Editing a nanobody against an AraC-type arabinose-binding domain

The target is a bacterial AraC-type arabinose-binding/dimerisation domain-containing protein.

Target sequence: MKKFDLKQIETFGYAERQKNVFYEKPEFKIRIISLEAGEIIPECQMGSYVIFFCLEGKVAVNVNGQNTELGEQQLLVSEPGVYSMKTVEKSRLLGIQVKPIGARVLNEA

Starting nanobody, numbered sequentially along the chain: QVQLAETGGGLVQPGGARTLSCAASESVSSMSSMGWYRQAPGKPRELVAEIFYSGTKAYGDSLKGRFTISRDNAANTVNLQMNNLAPEDTALYYCNAETLEGVLDVDYWGQGTQVTVSS

Predicted complex (target, then binder):
């Protein structure tokens, strides 16, 4: 069992962003995502389920062509697909990637 | 975009050993993780071994002690040493890599290399 206090987790810059993963297993990873105001994260193809929880700020998220806005204490759960993000204000998210279970986990991605 | 190429498969006798190698088109040291999965006919794909950016390793539950994953930065490969092979290890072995693209990891897969352990 491992407990984390998200307010105390150090956030690293872009060059060291691999260090923002603070818990990882083959089945899932947990990270802090820190974005500046006006930041644009271009489209990328995800083979995993994605959970975003907004800790601070507000983020526009597009998943497979559908737009949604994620504000503080709101949680987004989505299936594998094409993701992009934009911020209007400085934002901090908890990001969790979960690999699908079963015979087609990797073939569906 | 990362390209992965597996080598080292083939026919092996029970009790034998074999090393699989996965060559990557990008630096293996910069990947969020690299690993090996296997799939036997009619079975789900399962984790064999994974090595993370930190150097931490994970193994499939039934494989402990027989298989070892390592990263060779000079050769730019991730290798799987398999010892004491048995017919149940017969499967198509896939290399996987995860790279951080934007804020999340993206998976890449090789074509797979067949390992067949004669019964």
């Amino acid at each position: 069992m491992k407990k984390f206090d998200l307010k105390q987790i150090e956030t690293f810059g872009y060059a060291e962003r691999q260090k923002n993963v603070f818990y990882e297993k083959p089945e899932f990873k947990i990270r802090i995502i820190s974005l500046e105001a006006g930041e644009i994260i271009p489209e990328c193809q995800m083979g995993s389920y994605v959970i975003f929880f907004c800790l601070e700020g507000k983020v526009a998220v597009n998943v497979n062509g559908q737009n949604t806005e994620l504000g503080e204490q709101q949680l987004l759960v989505s299936e594998p697909g094409v993701y992009s993000m934009k911020t209007v204000e400085k934002s901090r998210l908890l990001g969790i990637q979960v690999k699908p279970i079963g015979a087609r986990v990797l073939n569906e991605a | 975009q990362v390209q992965l190429a597996e080598t080292g498969g083939g026919l092996v006798q029970p009790g034998g050993a074999r090393t699989l190698s996965c060559a990557a088109s990008e630096s293996v040291s910069s990947m969020s993780s690299m690993g090996w999965y296997r799939q036997a006919p009619g079975k789900p794909r399962e984790l064999v071994a994974e090595i993370f950016y930190s150097g931490t390793k994970a193994y499939g539950d039934s494989l402990k002690g027989r298989f070892t994953i390592s990263r060779d930065n000079a050769a730019n490969t991730v290798n799987l040493q398999m010892n004491n092979l048995a017919p149940e290890d017969t499967a198509l072995y896939y290399c996987n890599a995860e790279t951080l693209e934007g804020v999340l990891d993206v998976d890449y897969w090789g074509q797979g290399t067949q390992v067949t352990v004669s019964s």

Every structure here, and every gain, loss or lack of change, is a computed estimate rather than a measurement.

1. In the binder, S54 of CDR2 only grazes target E24, while E98 of CDR3 forms salt bridges with target K29 and K99. What does S54R/E98D do to the starting design? Result: The predicted effect is positive, and this variant becomes the parent, the design that receives further edits. R54 hydrogen-bonds to the backbone of target K19 and V21, and the shorter D98 keeps both salt bridges. Binder S33 gains a hydrogen bond to target K29, while binder D107 loses its salt bridge to target K99. Arginine's reach may be what helps, but the two edits cannot be credited separately.

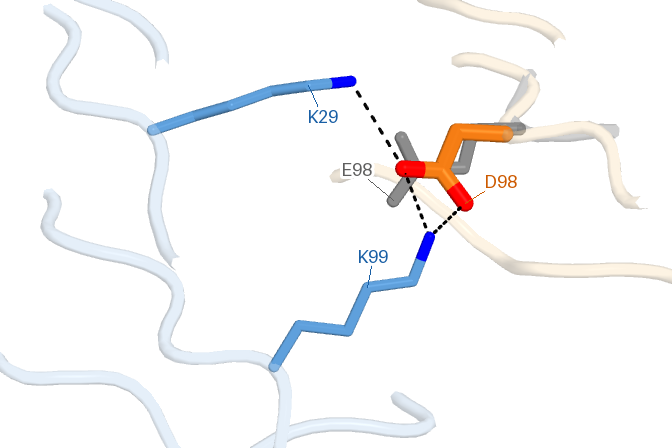
E98D beside target K29 and K99, with the old side chain in gray, the new one in orange and target residues in blue. Throughout, dashed lines are the polar contacts of just the one model drawn; the text counts only contacts that most of the models share.

2. Binder L100, in CDR3, rests against target R17 and Q18. What comes of moving its branch point nearer the backbone with L100I? Result: Predicted affinity is higher, and the edit is carried forward. I100 keeps that packing and makes a backbone hydrogen bond to R17, while binder S32 picks up a hydrogen bond to target K29. Isoleucine's more restricted shape may steady the loop.

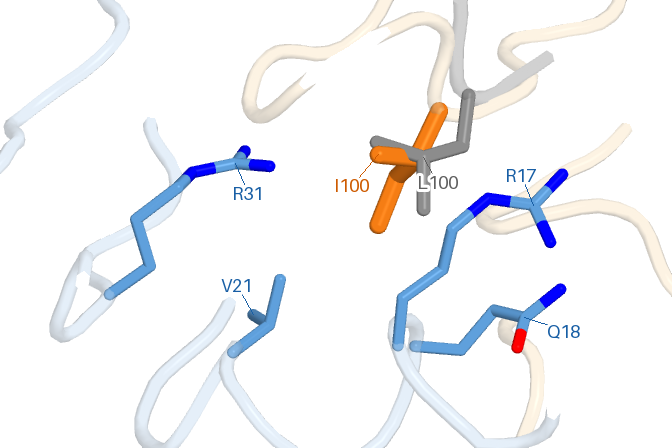
L100I with target R17, Q18, V21 and R31.

3. The backbone of binder S30, in CDR1, hydrogen-bonds to target Q18. Binder L104, in CDR3, lies against target V50, F52, Y83 and Q97, with a backbone hydrogen bond to Y83. How does S30F/L104P fare? Result: The pair is predicted to be severely harmful and is dropped. No reliable pose emerges, so there are no new contacts to read. Proline shortens the side chain and constrains the backbone, which could spoil the fit at 104, but the bulky F30 may also be responsible.

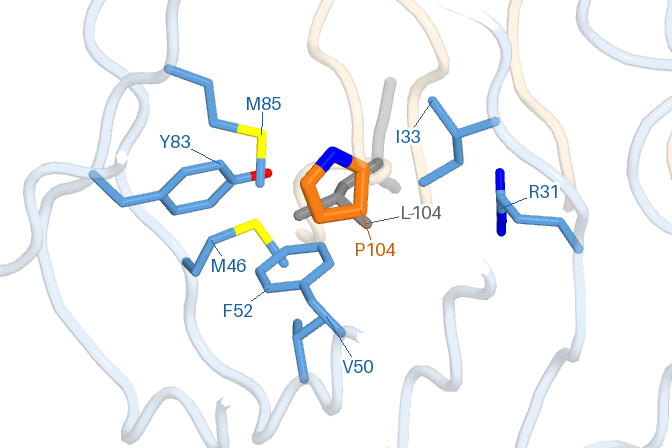
L104P among target R31, I33, M46, V50, F52, Y83 and M85.

4. Binder V103 touches target I33 and I41, and its backbone hydrogen-bonds to target Y83. What if V103R puts a long, charged side chain here? Result: The predicted effect is strongly negative, so the parent keeps valine. The complex can no longer be modelled with confidence. A small site lined by isoleucines probably offers arginine neither room nor a partner for its charge.

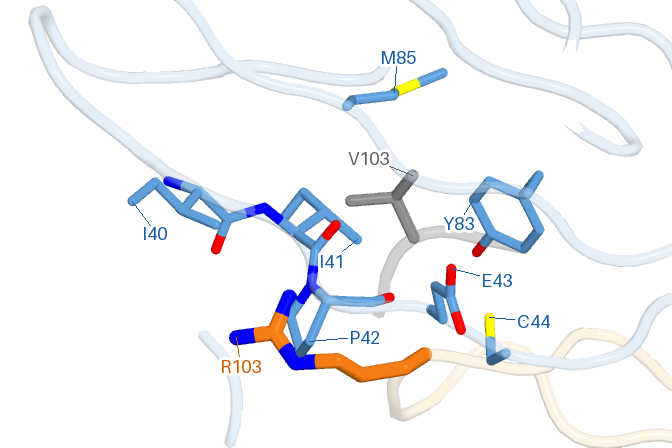
V103R, laid onto the parent's pose, near target I41, P42, E43, C44, Y83 and M85.

5. The ring of binder F52, in CDR2, lies along target E24, K25, P26 and K29. What follows from F52S? Result: The modelled interaction gets much weaker, and the edit is discarded. S52 scarcely reaches E24, and the hydrogen bonds from binder S32 to target K29 and binder I100 to target R17 disappear. Although this patch is rich in charges, its proline and the hydrocarbon stems of its side chains apparently need a broad nonpolar surface to lie against.

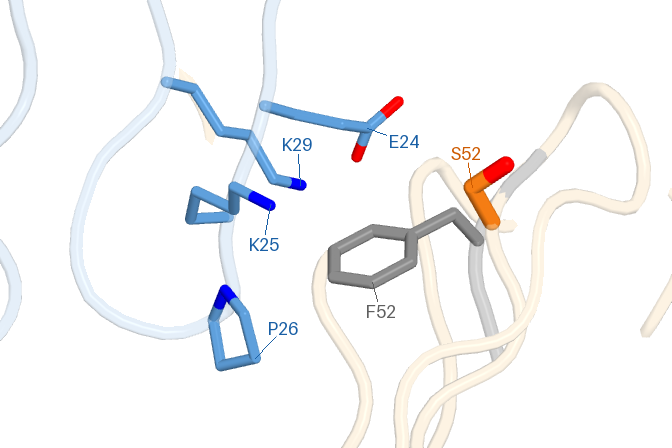
F52S facing target E24, K25, P26 and K29.

6. Binder D98 pairs with target K29 and K99. D98N keeps its size and removes its charge; how does the interface respond? Result: The edit is predicted to be highly deleterious, and D98 stays. The variant yields no trustworthy pose. Since glutamate and aspartate both bridge these lysines, the negative charge is the likely requirement, and a neutral amide seems a poor substitute.

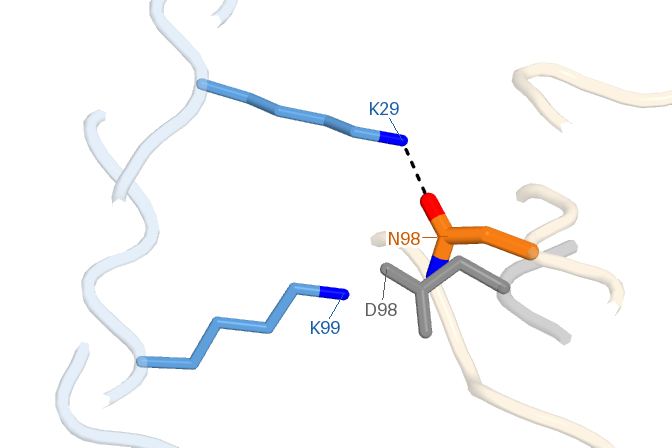
D98N with target K29 and K99.

7. Binder L104 sits against target V50, F52, Y83 and Q97. What happens when L104W introduces a much larger, aromatic side chain? Result: This is predicted to be beneficial, and the variant takes over as parent. W104 still meets target V50, F52 and Q97, and now also packs against R31, I33, C44, M46, M85 and G95, though the Y83 contacts go. The indole ring appears to fill a largely hydrophobic pocket that leucine only partly occupies.

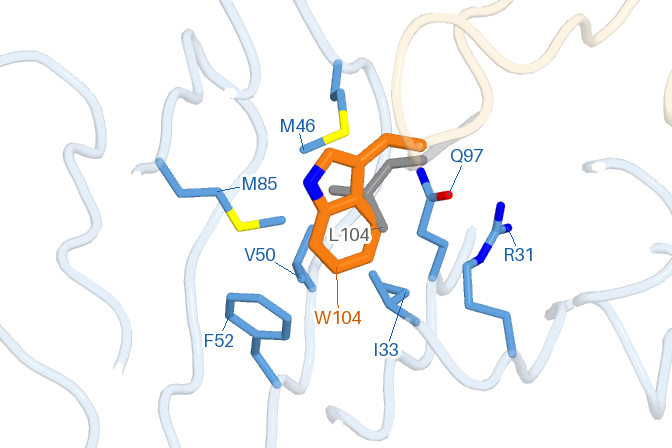
L104W among target R31, I33, M46, V50, F52, M85 and Q97.

8. Next along CDR3, binder D105 forms salt bridges with target K29 and R31 and a backbone hydrogen bond to target Q97. What is the effect of D105N? Result: Predicted affinity is far lower, and the parent stands. N105 hydrogen-bonds to R31 and touches target V50 and Q97, but the salt bridges are gone, and binder W104 loses contact with target R31 and I33. A new salt bridge from binder E50 to target K29 does not compensate. The aspartate may both balance the positive charge and help seat the tryptophan.

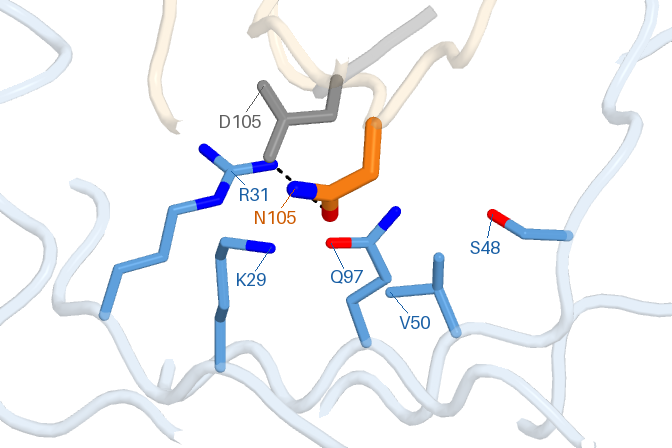
D105N with target K29, R31, S48, V50 and Q97.

9. Binder S32, in CDR1, hydrogen-bonds to target K29. How does the design respond to a large ring there, in S32W? Result: The modelled interaction weakens sharply, so the edit is left behind. W32 packs against target Q18, V21, E24 and K29, but the binder shifts. The contacts of binder S33 with target K29, binder L47 with target P26 and binder F52 with target K25 are lost. The ring probably makes room for itself at its neighbours' expense.

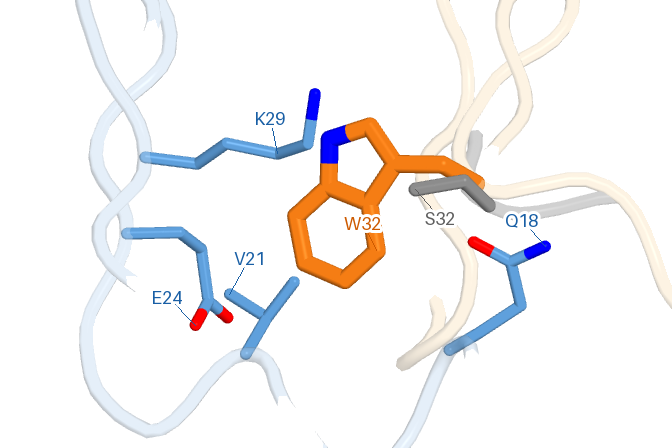
S32W with target Q18, V21, E24 and K29.

10. What about S32N, which replaces the same serine, the partner of target K29, with a modestly larger polar residue? Result: A large negative effect is predicted, and serine is retained. N32 touches K29 without hydrogen-bonding to it, and binder S33 and F52 both lose their contacts with that lysine. Taken with S32W, this suggests a tight spot suited to a small hydroxyl side chain.

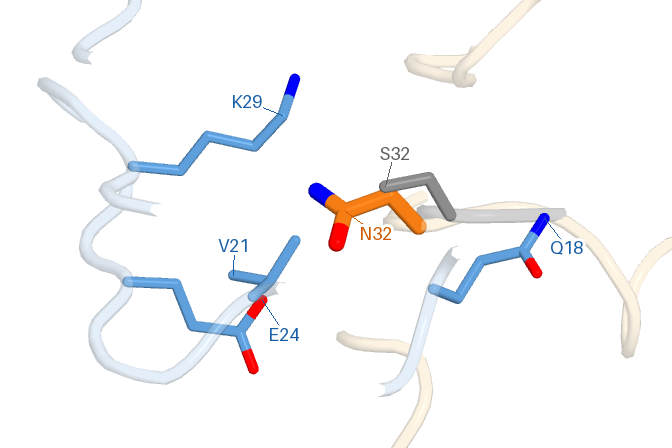
S32N with target Q18, V21, E24 and K29.

11. Binder R54 hydrogen-bonds to the backbone of target K19 and V21 and, in this parent, forms a salt bridge with target E24. Binder A58, also in CDR2, touches target P26. Where does R54L/A58Y lead? Result: The combination is predicted to be harmful and is not kept. Y58 packs against both K25 and P26 of the target, while L54 finds no lasting contact. Losing arginine's polar bonds plausibly outweighs the added packing, although the effect of Y58 alone is unknown.

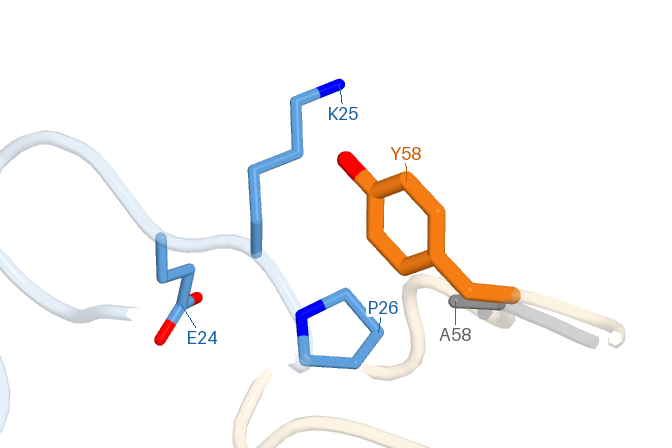
A58Y beside target E24, K25 and P26.

12. Binder Y53, in CDR2, leans on target Q18. Binder I100 packs against target R17 and Q18, with a backbone hydrogen bond to R17. What does Y53R/I100L bring? Result: Predicted affinity falls a long way, and the parent is unchanged. R53 hardly meets Q18, and L100 keeps the packing without the hydrogen bond. In CDR1, binder S30 loses its bond to target Q18, and S32 and S33 lose theirs to target K29. Either edit could be behind this disruption.

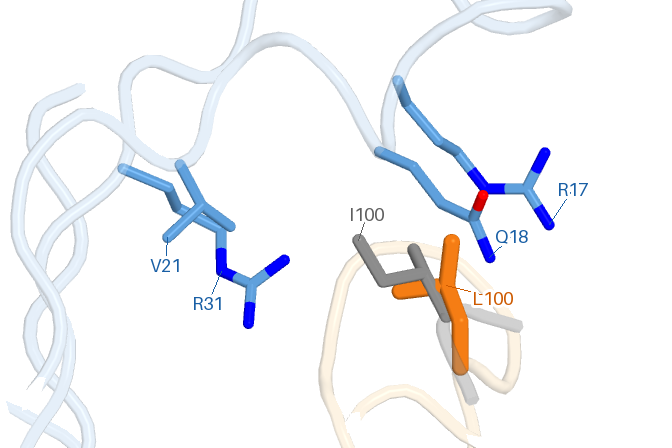
I100L with target R17, Q18, V21 and R31.

13. What does Y53R do alone, replacing the binder's ring on target Q18 while I100 stays in place? Result: It is predicted to be very harmful and is set aside. R53 does pack on Q18, and binder S32 gains a hydrogen bond there, but binder S32, S33 and F52 all let go of target K29. Arginine is thus enough to do damage, perhaps because it is flexible and brings positive charge near target R17 and K19.

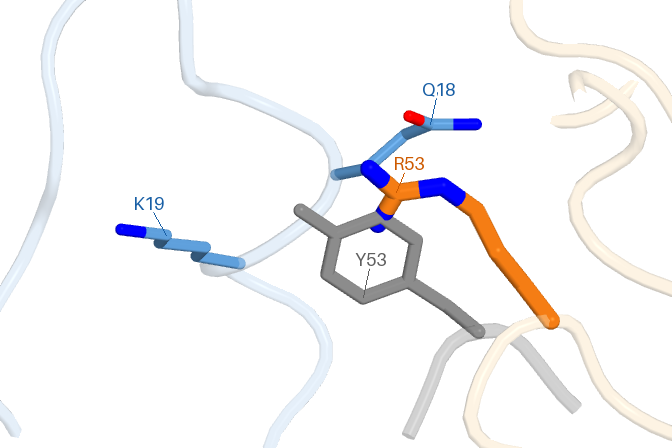
Y53R near target Q18 and K19.

14. Y53T swaps the binder's tyrosine on target Q18 for a small, uncharged side chain that also bears a hydroxyl. How does that compare? Result: The modelled interaction is much weaker, so tyrosine remains. T53 only brushes Q18, and the backbone of binder S30 loses its hydrogen bond to the same residue. Charge cannot explain this loss. Both replacements lack a flat ring, which may be what holds Q18 in place.

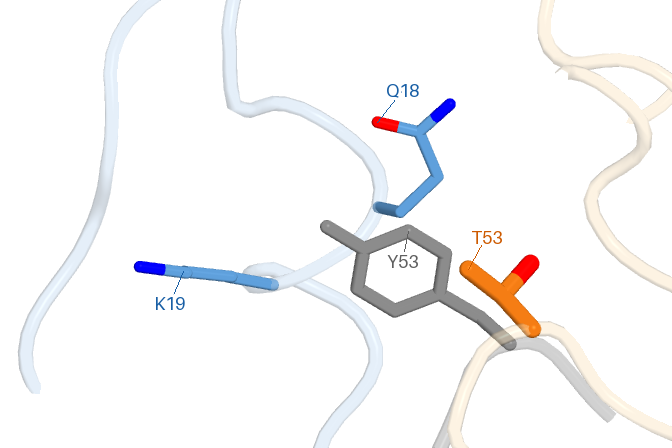
Y53T near target Q18 and K19.

15. Binder Y53 and I100 both contact target Q18, and I100 also engages target R17. What happens with Y53F/I100L, which keeps a ring at 53? Result: The predicted effect is heavily negative, and neither edit is adopted. The packing survives at both positions, but L100 lacks the backbone hydrogen bond to R17, and binder S32 loses its bond to target K29. These changes reverse the gains seen with L100I, which casts suspicion on leucine. The missing tyrosine hydroxyl may matter too, though the contacts show no role for it.

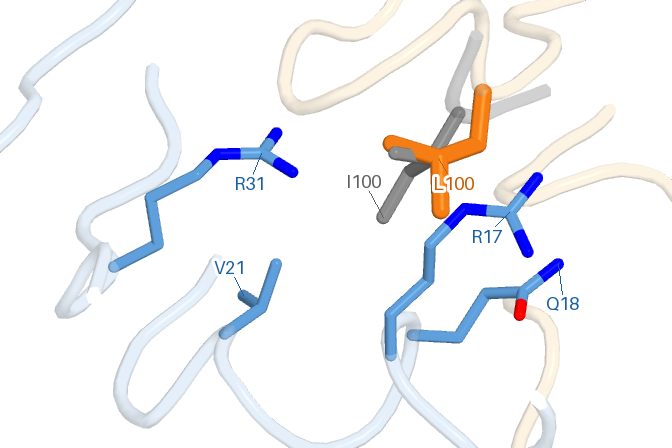
I100L with target R17, Q18, V21 and R31.

16. Binder D105 bridges target K29 and R31, and its backbone bonds to target Q97. What does the imidazole ring of D105H do in its place? Result: The edit is predicted to be strongly deleterious, and aspartate stays. H105 touches all of these residues and hydrogen-bonds to R31, yet forms no salt bridge. Binder D98 also loses its salt bridge to target K99, and binder W104 its contact with R31. As with asparagine, hydrogen bonding seems unable to replace the negative charge.

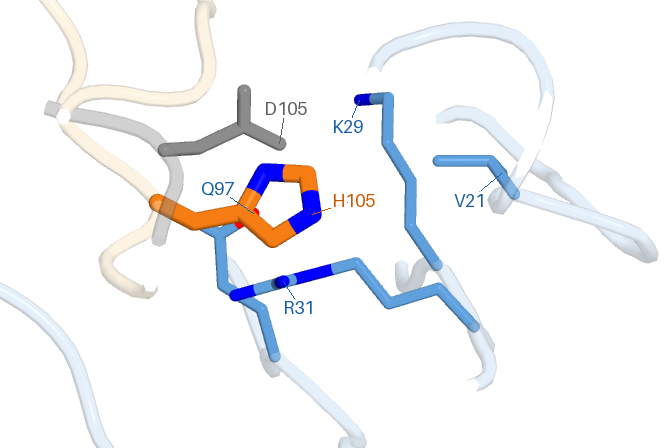
D105H with target V21, K29, R31 and Q97.

17. Binder I100 packs on target R17 and Q18 and bonds to R17 through its backbone. How does I100P, which stiffens that backbone, turn out? Result: Predicted affinity drops steeply, and the edit is not taken forward. P100 keeps the hydrogen bond and the Q18 contact but no longer packs on R17. Binder S32 and F52 lose target K29, and binder W104 loses target R31. Rigidity alone is apparently not enough, and isoleucine's particular shape may support the surrounding contacts.

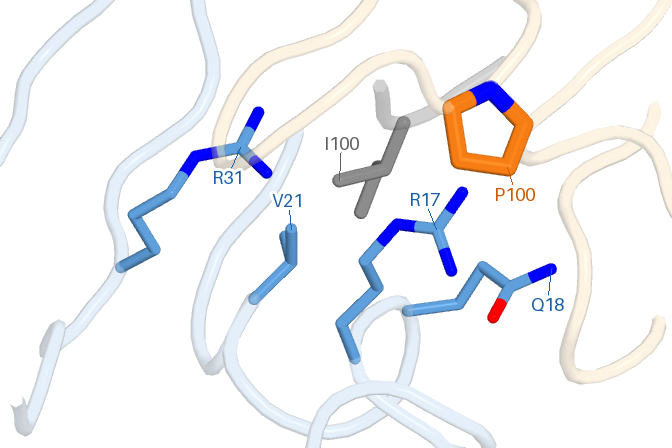
I100P with target R17, Q18, V21 and R31.

18. Near binder I100 and its contacts with target R17 and Q18, binder G102 makes only glancing contact with target Y14, R17 and I41. What results from I100L/G102P? Result: The modelled interaction becomes far weaker, and the parent is kept. P102 packs on Y14, while L100 makes backbone hydrogen bonds to R17 and Q18 and packs on target R31 and I33. Binder W104 gains target I41 but loses R31, I33 and V50. The loop seems to rearrange and unseat the tryptophan, though neither edit can be blamed alone.

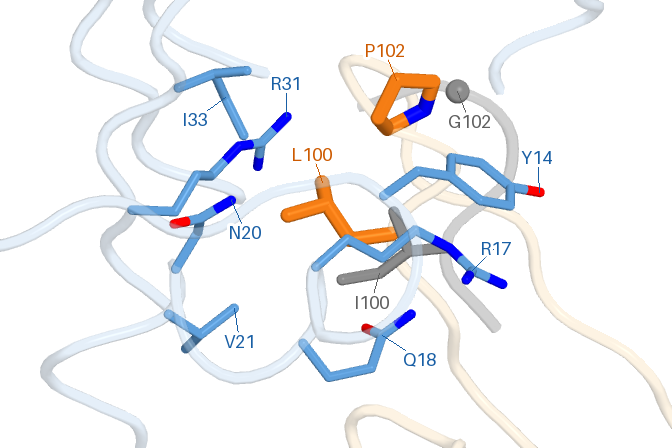
I100L/G102P with target Y14, R17, Q18, N20, V21, R31 and I33.

The best design overall is variant 7, which carries S54R/E98D/L100I/L104W. Its predicted affinity is far higher than that of the starting nanobody, and its interface is modelled with confidence.

Final sequence: QVQLAETGGGLVQPGGARTLSCAASESVSSMSSMGWYRQAPGKPRELVAEIFYRGTKAYGDSLKGRFTISRDNAANTVNLQMNNLAPEDTALYYCNADTIEGVWDVDYWGQGTQVTVSS

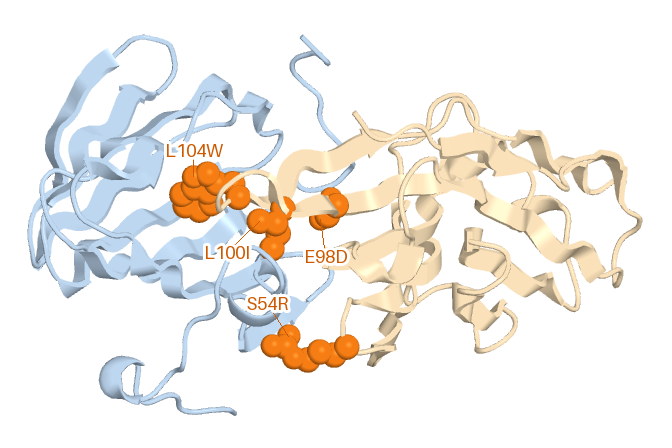
The whole final complex, with the target in pale blue, the binder in pale orange and the side chains that differ from the start as orange spheres.

What does this target want from a binder? The predictions favor a CDR3 that combines hydrophobic packing with negative charge. Tryptophan at binder position 104 fills the pocket around target I33, M46, V50, F52 and M85, beside a compact valine at 103. Acidic side chains at binder 98 and 105 meet target K29, R31 and K99, and isoleucine is the preferred residue tried at binder 100, against target R17 and Q18.

In CDR2, the predictions favor the binder's aromatic F52 along target E24 to P26 and its Y53 on target Q18. They also support arginine at binder 54, reaching target E24 and the nearby backbone, although it is only ever changed alongside another edit. In CDR1, a small serine at binder 32 works with S33 to hold target K29.

The predictions count against neutralizing either aspartate, removing the CDR2 rings, enlarging binder S32 or placing arginine at binder 103. Every variant that adds a proline to CDR3 is also predicted to bind much more weakly, though only I100P tests one alone. New contacts are worth little in these models when they come at the cost of the network around target K29 or the seating of binder W104.